Designing a small binder against a YjjG family nucleotidase

The target is a noncanonical pyrimidine nucleotidase of the YjjG family from Flavobacteriales, and the sequence used here may be just one domain of it. The site is a mostly helical surface with a short loop, mixing charged, polar and nonpolar side chains.

The target sequence is: MKLNGIKHIFWDLDHTLWDFDSNSRDVLKDLFVSFELKDKLNSNADVFIAAYKRINEQCWALYRTGQMEKEELRSVRFSLTFQELGFEDKSLANQLGMAYIEECPKRTKLMPGAIEVLNYLEKKYHQHIITNGFKEVQGTKQKCSGLADYFNVVVCSEEVGKKKPHPSVFEYALEKSGAKPKESVMIGDNLEVDAIGAQNIGITGIWYNPEGEKCSHRVKEIRNLLDLMSIL

The starting design, a helical minibinder of 80 residues, is: DFLKFLKKVKDGGFFDLFKKAISKSSKSDEKKKKKSKRLLILYLFRQFKKVNPDLIIELVSYLFDNGIGSFDDYIERKLQ

Here is the predicted structure of the unmutated complex.
């Protein structure tokens, strides 16, 4: 059943349009080789990447809750990954962290159907980004992956001083875009942060759930981005 | 895994770690409280790799704010 009265679409970026998992894995594989980590860690790329992914999630949880600062997050996740694997070298962790931040945003993989749905929706709607991601990488990430021209307003949580799902982030995005909550949709892969967070201030939330996680909440759910063509 | 985590915190000796970390923070300024809390969180992350890190942070924050004696209250609130 199609939604009525919608004029504005707010998108989460990472894991929703930009394929963070694939792009991150590819960069980490390349860096694993170029930094000669096989011999230094006495381990393989898959073990390293699995440890990094879990630790990065933990560091982002600390960052989201004010328990870790941005600059600390960037370096600490690699040193913690090394420690997990029984290795210690803070200088190498810093170098790896700097290389990762430089290279990862340049990767171009998108979630399935992202371009197709953005092209469909731009004919009828104003499209925008709301991200908890770092401000300084957004331009590169969106330009390199071909996303940049679809979006009128790009809101990074840093500009607000609060992170999704705090209502201030969504309110700022509405103000900057000139959008009304009742005329707006928020689409993202995180049920609590994106979909429910937006609904708490009157924006219709749509949960992008390609993995099919079971949930009792009653937000609109899609498994494929192309499903939005039936809703919007 | 969250329920297993809660049981291990109560029954498995981790409760003493909470007591020690909270006791240090109550005797110190806010900077030392934040550091003690962070060290405990990082330790629990290593011990409970399969538990949602947000839930670990939530429990630690609750007990630092309300005291170690609030553990059973947290459990009741969370599981309702």
């Amino acid at each position: 059943m199609k939604l009525n009265g919608i004029k504005h679409i707010f998108w989460d970026l990472d894991h929703t349009l930009w394929d963070f998992d694939s792009n991150s894995r590819d960069v980490l594989k390349d860096l694993f080789v170029s930094f000669e980590l096989k011999d230094k860690l006495n381990s393989n790329a898959d073990v390293f990447i699995a440890a990094y992914k879990r630790i990065n999630e933990q560091c982002w949880a600390l960052y989201r809750t004010g328990q870790m600062e941005k600059e600390e997050l960037r370096s600490v996740r690699f040193s913690l990954t090394f420690q997990e694997l029984g290795f210690e070298d803070k200088s190498l962790a810093n170098q790896l962290g700097m290389a990762y931040i430089e290279e990862c945003p340049k990767r171009t993989k998108l979630m399935p159907g992202a371009i197709e749905v953005l092209n469909y929706l731009e004919k009828k709607y104003h499209q925008h980004i709301i991200t908890n991601g770092f401000k300084e990488v957004q331009g590169t990430k969106q330009k390199c992956s071909g996303l940049a021209d679809y979006f009128n307003v790009v809101v990074c949580s840093e500009e607000v001083g609060k992170k999704k799902p705090h209502p201030s982030v969504f309110e700022y995005a509405l103000e900057k875009s000139g959008a009304k909550p009742k005329e707006s949709v928020m689409i993202g892969d995180n049920l609590e942060v994106d979909a429910i967070g937006a609904q708490n201030i009157g924006i219709t939330g749509i949960w992008y759930n390609p993995e099919g996680e079971k949930c009792s909440h009653r937000v609109k759910e899609i498994r494929n981005l192309l499903d939005l063509m039936s809703i919007l | 895994d969250f329920l297993k985590f809660l049981k291990k915190v109560k029954d498995g000796g981790f409760f003493d770690l909470f007591k020690k970390a909270i006791s240090k923070s109550s005797k110190s300024d806010e900077k030392k409280k934040k550091k003690s809390k962070r060290l405990l969180i990082l330790y629990l992350f290593r011990q409970f790799k399969k538990v949602n890190p947000d839930l670990i942070i939530e429990l630690v924050s609750y007990l630092f704010d309300n005291g170690i004696g609030s553990f059973d209250d947290y459990i009741e609130r969370k599981l309702q």

All structures and binding effects here are model predictions, and experiments could show something different. Every change is made in the binder, and each variant is built from and compared with the baseline, the best design up to that point.

We begin with Phe45Asn and Lys49Arg. Phe45, on the binder's third helix, rests on target Gln58 and Leu62. Lys49, in the following loop, forms a salt bridge with target Glu84 while lying against the like-charged target Arg54. This variant is predicted to be a far weaker binder than the starting design, which remains the baseline. It has no reliable pose, so we cannot inspect its contacts. A small amide is probably poor cover for a leucine, but the arginine may share the blame.

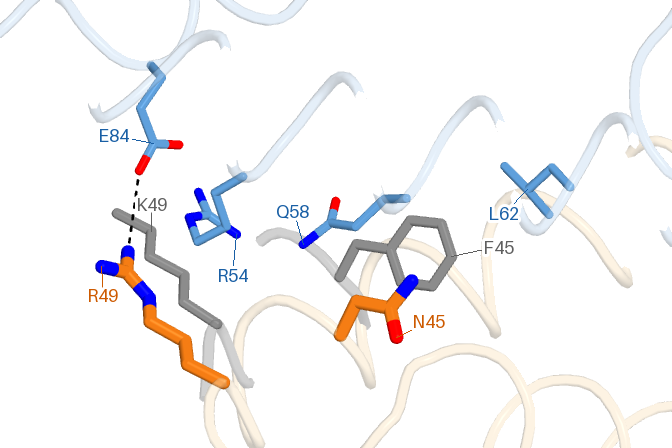
Phe45Asn and Lys49Arg near target Arg54, Gln58, Leu62 and Glu84, with old side chains in gray, new ones in orange and target residues in blue. Dashes in these pictures mark polar contacts in a single prediction; some don't hold up in repeat predictions, and the text doesn't count them.

Next come Arg38Leu and Asp54Tyr. Both old residues make salt bridges: Arg38, on the third helix, with target Glu72, and Asp54, on the fourth, with target Arg64. Here the modelled bond with the target is stronger, and the variant becomes the baseline. Leu38 settles against target Leu62, while Tyr54 lies over target Ala61 and Thr65 and hydrogen-bonds to Arg64. Exposed salt bridges compete with water, so trading them for nonpolar packing plausibly pays, though we cannot divide the credit between the changes.

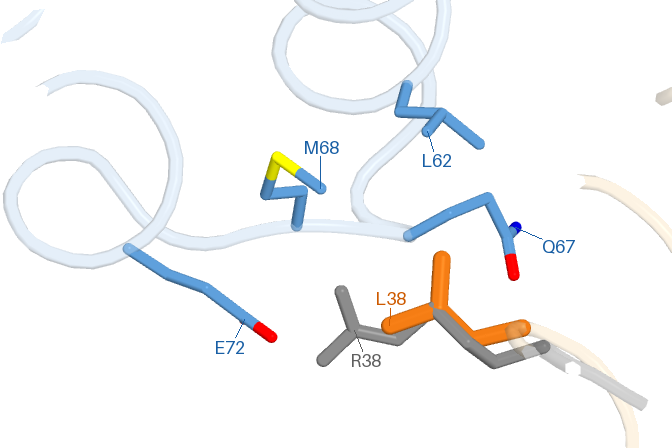
Arg38Leu beside target Leu62, Gln67, Met68 and Glu72.

Arg46His and Lys49Asn alter a third-helix arginine that only grazes target Gln83 and the lysine that reaches target Arg54 and Glu84. The interface is predicted to bind worse, and neither change is kept. His46 hydrogen-bonds to target Glu84, and Asn49 still touches Arg54, but the salt bridge is gone. The new hydrogen bond may be too little compensation, even with the repulsion from Arg54 relieved.

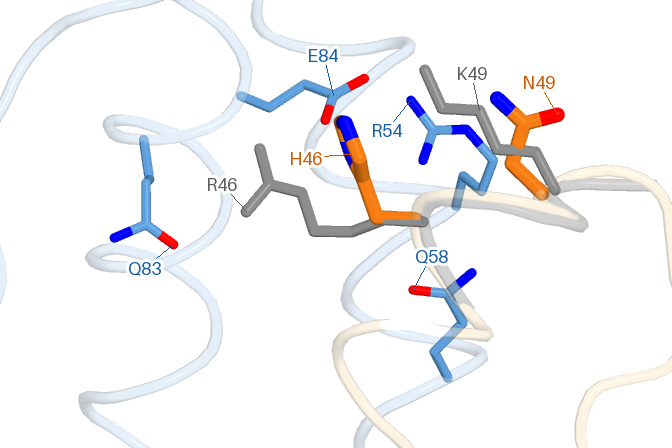
Arg46His and Lys49Asn with target Arg54, Gln58, Gln83 and Glu84.

Phe45His is paired with Ile57Leu. Phe45 covers target Gln58 and Leu62, and Ile57, on the fourth helix, fits against target Ala61, Leu62 and Thr65. In the predictions, the pair appears to impair binding severely and is dropped. No dependable pose emerges. Histidine is more polar than phenylalanine and leucine branches differently from isoleucine, so either could disturb the packing around target Leu62.

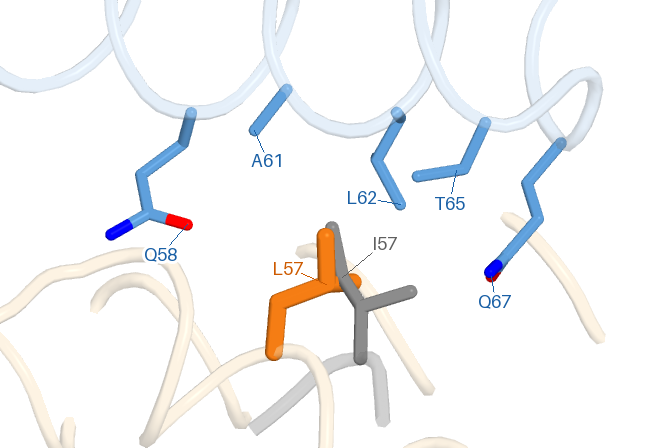
Ile57Leu among target Gln58, Ala61, Leu62, Thr65 and Gln67.

The next variant carries Phe2Thr and Ile41Met. Phe2, on the first helix, has no lasting contact with the target, while Ile41, on the third, leans on target Leu62. It is computed to be the stronger binder, and both changes pass into the baseline. Thr2 stays clear of the target, and Met41 keeps Leu62 while also reaching target Gln67. The longer, flexible side chain is the likelier cause, although an indirect effect of Thr2 is not excluded.

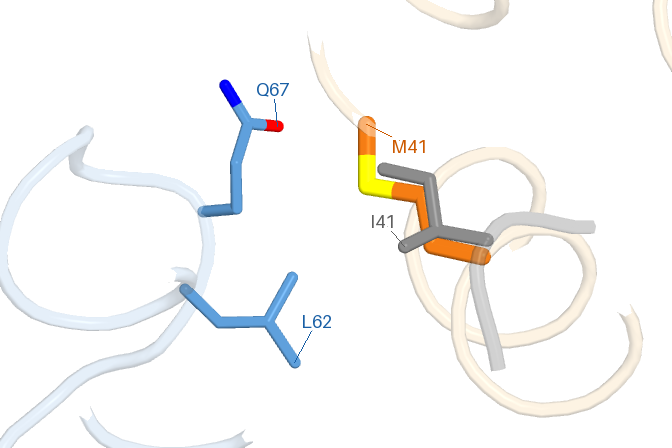
Ile41Met against target Leu62 and Gln67.

Leu17Val and Ser61Asp follow. Leu17, on the second helix, is off the interface, and Ser61, on the fourth, just brushes target Gln67. The predicted bond is about as strong as before, so the baseline stands. Val17 makes no steady contact, and Asp61 gains a hydrogen bond to target Gln67. At the rim, such a bond probably does little more than replace one with water.

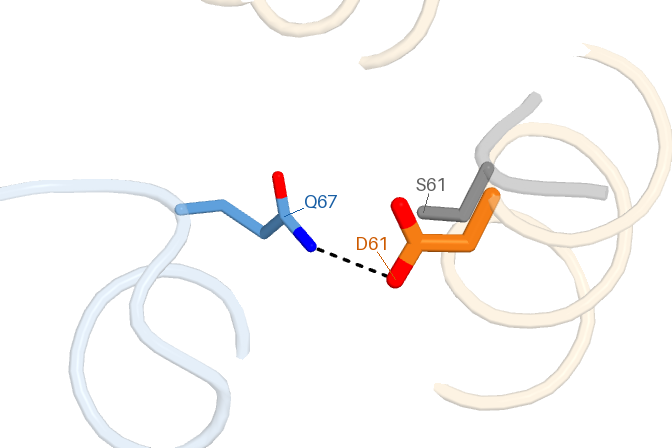
Ser61Asp next to target Gln67.

Asp1Ser and Tyr74Phe change the binder's first residue and a position on its fifth helix, neither in steady touch with the target. The modelled interface binds much as it did, and the changes are set aside. The new side chains also stay off the target, which likely explains the indifference.

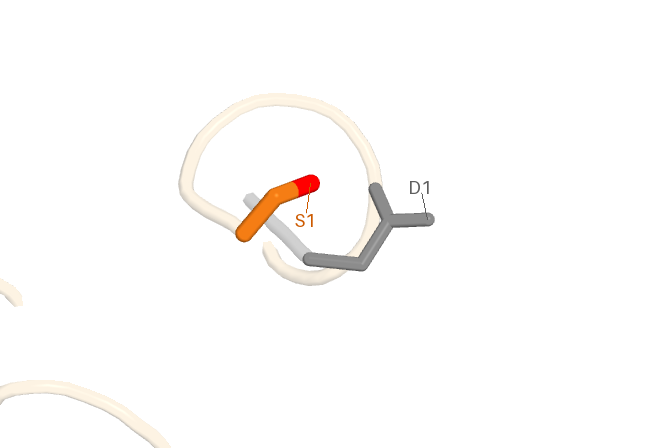
Asp1Ser, with no target residue close enough to draw.

Phe45Met comes with Gln47Asn, replacing the ring on target Gln58 and Leu62 and a third-helix glutamine that has no regular target partner. They appear to have no real effect on predicted binding and are not adopted. Met45 packs on the same residues and adds a backbone hydrogen bond with target Gln58, binder Leu42 now touches target Leu62, and Asn47 remains uninvolved. Position 45 evidently need not be aromatic.

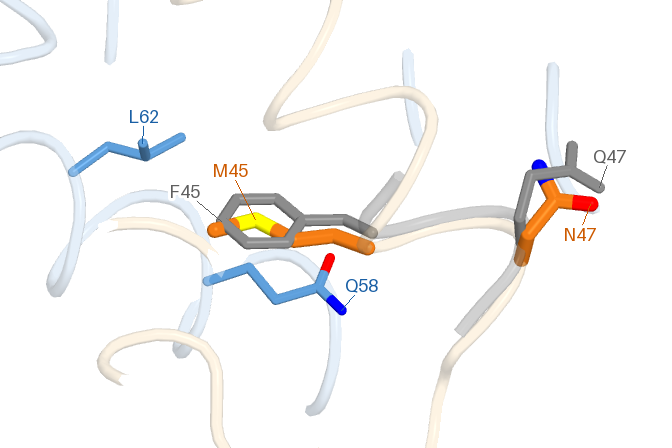
Phe45Met and Gln47Asn with target Gln58 and Leu62.

Lys7Arg and Phe14Tyr lie on the first and second helices, where neither old residue engages the target. This variant is expected to be neither stronger nor weaker, leaving the baseline unchanged. Both substitutions are conservative, and neither creates a steady contact.

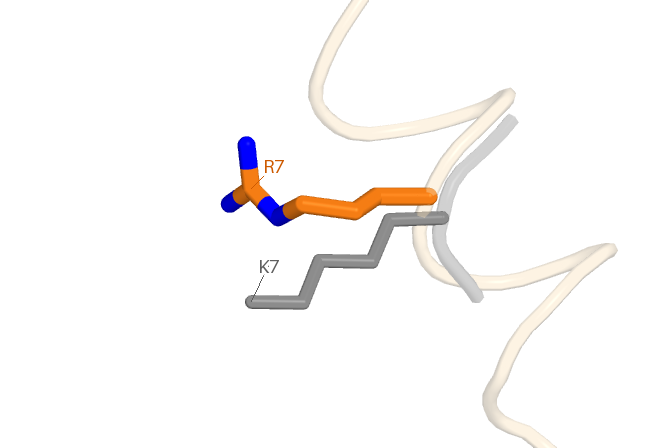
Lys7Arg, with no target residue near enough to be shown.

Phe45Met is then combined with Ser61Asp, at the ring covering target Gln58 and Leu62 and the serine skimming target Gln67. The computed bond is about as strong as in the baseline, which we keep. Met45 preserves the packing and binder Leu42 again meets target Leu62. Asp61 only skims Gln67 this time, suggesting its earlier hydrogen bond is marginal.

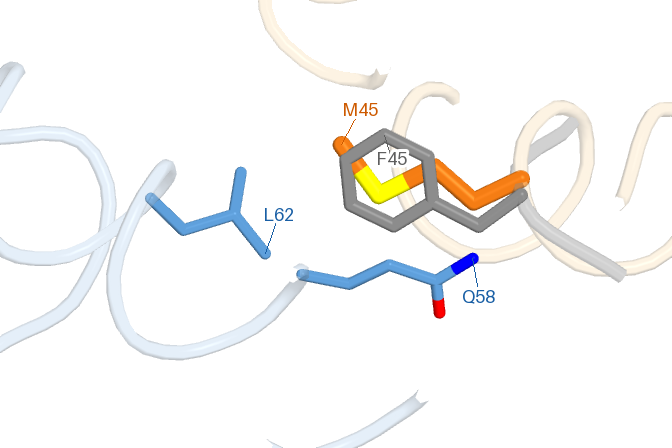
Phe45Met over target Gln58 and Leu62.

Another variant joins Phe45Met to Arg77Met, exchanging the same ring and a fifth-helix arginine outside the interface. It is predicted to bind no differently to speak of, and is not carried forward. Met77 finds no target partner, while Met45 and binder Leu42 pack as they just did. Methionine looks like an even trade for phenylalanine here.

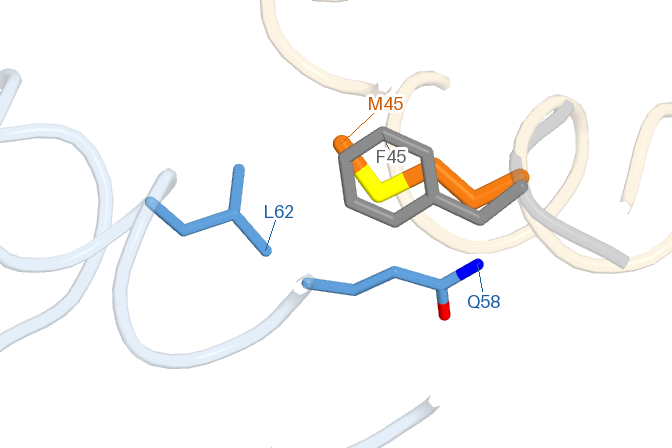
Phe45Met alongside target Gln58 and Leu62.

Now take Arg46His with Pro53Leu. Arg46 has only a glancing contact with target Gln83, and Pro53, early in the fourth helix, sits against target Gln58 and Ala61. The pair appears to impair modelled binding greatly and is discarded. His46 has no steady contact. Leu53 touches the same residues as the proline, and binder Leu42 picks up target Leu62, but binder Lys34 loses its hydrogen bond to the backbone of target Gly66 and Lys49 stops packing on target Arg54. Losses at both ends suggest that the binder shifts, perhaps because leucine is bulkier and less rigid than proline. Arg46His was also in an earlier weaker variant, however, and may contribute.

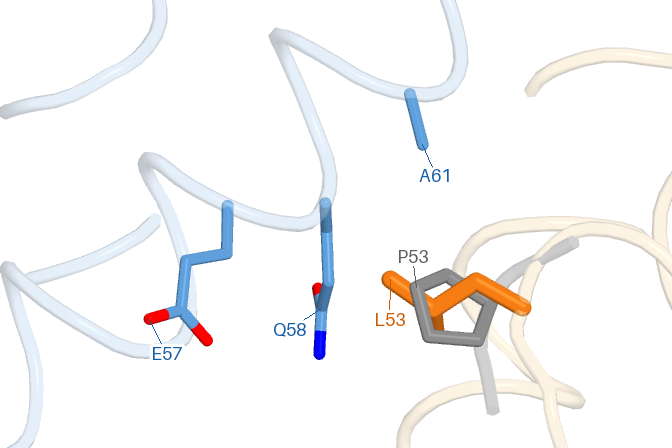
Pro53Leu near target Glu57, Gln58 and Ala61.

Met41Thr and Lys49Arg replace the methionine spanning target Leu62 and Gln67 and the lysine by target Arg54 and Glu84. The result is predicted to be a much weaker binder, so the baseline holds. Thr41 hardly reaches Leu62 and loses Gln67, whereas Arg49 reproduces the lysine's contacts. The visible loss is the packing at position 41, but the arginine is not thereby cleared.

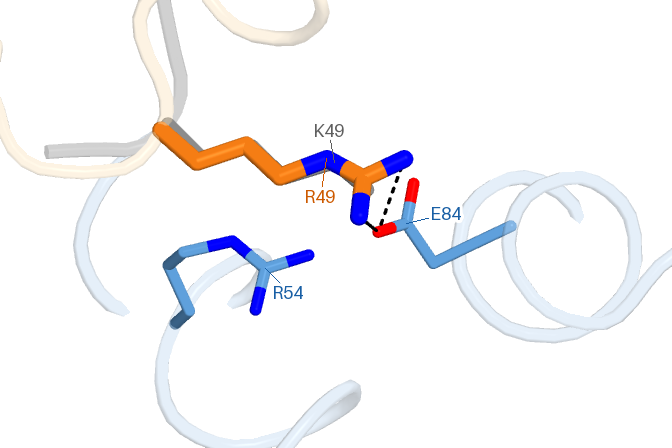
Lys49Arg with target Arg54 and Glu84.

Leu38Ile and Ile57Val alter two residues that bear on target Leu62, with Ile57 also touching target Ala61 and Thr65. The bond with the target is computed to be weaker, and both changes are left behind. Ile38 packs on target Gln67 instead, and Val57 retains only Thr65. Neither now touches Leu62, which suggests that reach and shape matter as well as nonpolar character.

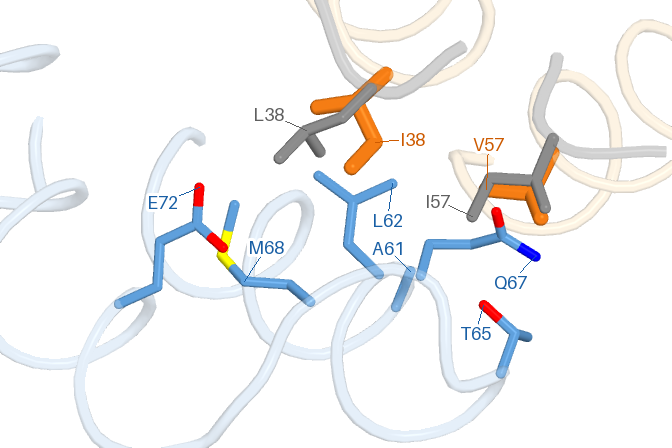
Leu38Ile and Ile57Val around target Ala61, Leu62, Thr65 and Gln67.

Lys49Arg is next tried with Tyr54Phe. Lys49 pairs with target Glu84 beside target Arg54, and Tyr54 covers target Ala61 and Thr65 while hydrogen-bonding to target Arg64. The predicted interface binds far worse, and the baseline stays. Arg49 keeps the lysine's contacts, and Phe54 packs on all of the tyrosine's partners but cannot make its hydrogen bond. That loss alone hardly explains so large a drop. Each variant with Arg49 has fared very badly, so its broad charged group may be unwelcome beside target Arg54, although it has never been changed alone.

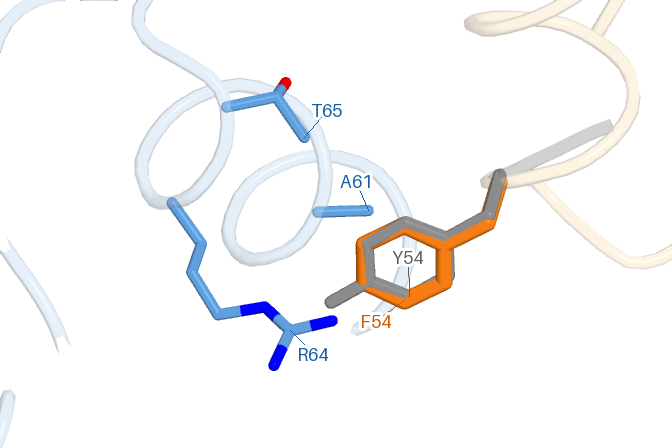
Tyr54Phe at target Ala61, Arg64 and Thr65.

Lys37Leu and Met41Asp both fall on the third helix, where Lys37 by now only grazes target Gln67 and Met41 rests on target Leu62 and Gln67. Together they appear to impair predicted binding drastically and are rejected. The binder has no trustworthy pose. Pressing a carboxylate against a leucine is the more probable cause, though the effect of Leu37 is unknown.

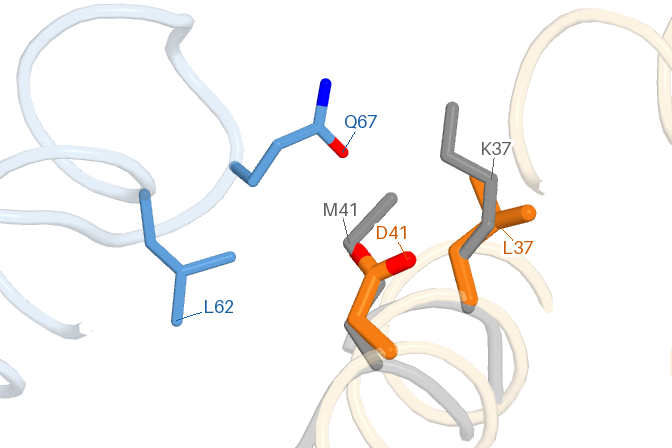
Lys37Leu and Met41Asp near target Leu62 and Gln67, with the variant laid onto the earlier design's pose.

Lys49Glu and Tyr54Asp reverse the charge facing target Arg54 and Glu84 and remove the ring lying by target Ala61, Arg64 and Thr65. This variant is modelled as the weaker binder and is not retained. Glu49 forms a salt bridge with target Arg54 but now sits near the like-charged Glu84. Asp54 regains its bridge to target Arg64 without the ring's packing, and binder Pro53 loses target Ala61. The charge reversal seems merely to exchange one repulsion for another, while nonpolar contact is given up.

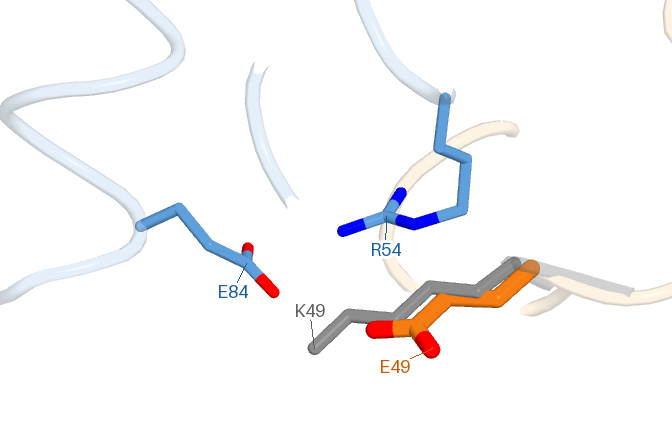
Lys49Glu with target Arg54 and Glu84.

Phe45Tyr and Lys49Glu add a hydroxyl to the ring on target Gln58 and Leu62 and put an acid in place of the lysine paired with target Glu84. The predicted bond is far weaker than in the baseline, and neither change is taken up. With no convincing pose, the cause is uncertain. The hydroxyl may be awkward to accommodate, and Glu49 may add to the trouble.

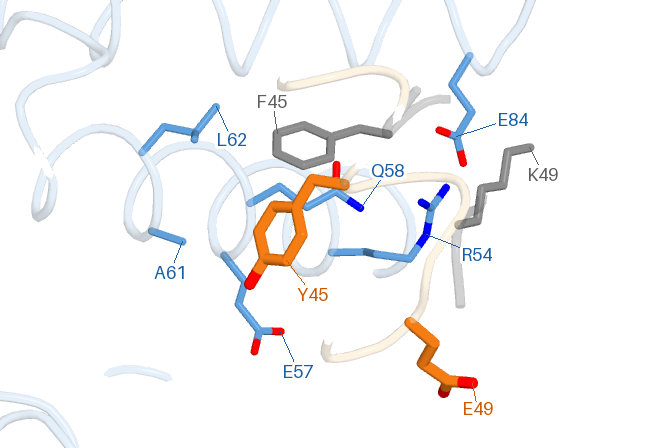
Phe45Tyr and Lys49Glu amid target Arg54, Gln58, Leu62 and Glu84.

The best design overall carries Phe2Thr, Arg38Leu, Ile41Met and Asp54Tyr. It is predicted to bind better than the starting design, and its interface is modelled with confidence.

Its sequence is: DTLKFLKKVKDGGFFDLFKKAISKSSKSDEKKKKKSKLLLMLYLFRQFKKVNPYLIIELVSYLFDNGIGSFDDYIERKLQ

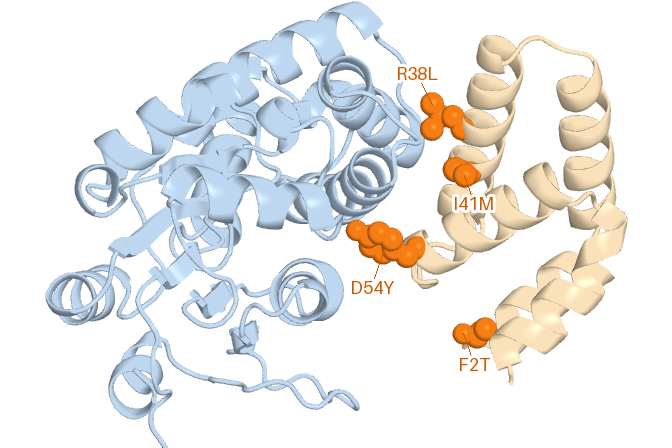
The whole final complex, with the target in pale blue, the binder in pale orange and side chains that differ from the start as orange spheres.

What the predictions favor is a close nonpolar fit around target Leu62, supplied by binder Leu38, Met41, Phe45 and Ile57. Position 41 does best with a long side chain that also reaches target Gln67, and position 45 accepts phenylalanine or methionine. Alongside, the favored residues are a compact Pro53 against target Gln58 and Ala61, and Tyr54, whose ring covers target Ala61 and Thr65 while it hydrogen-bonds to Arg64. Lysines flank this patch: binder Lys34 meets target Gly66, Gln67 and Glu69, though it was never varied, and binder Lys49 pairs with target Glu84.

The predictions argue against polar or charged residues at binder positions 41 and 45, shorter or differently branched ones at 38 and 57, a bulkier one at 53, and replacing Arg46, Lys49 or Tyr54. These warnings all come from paired changes, so individual blame remains an inference. An extra hydrogen bond at the rim, or a change away from the interface, generally offers little predicted gain.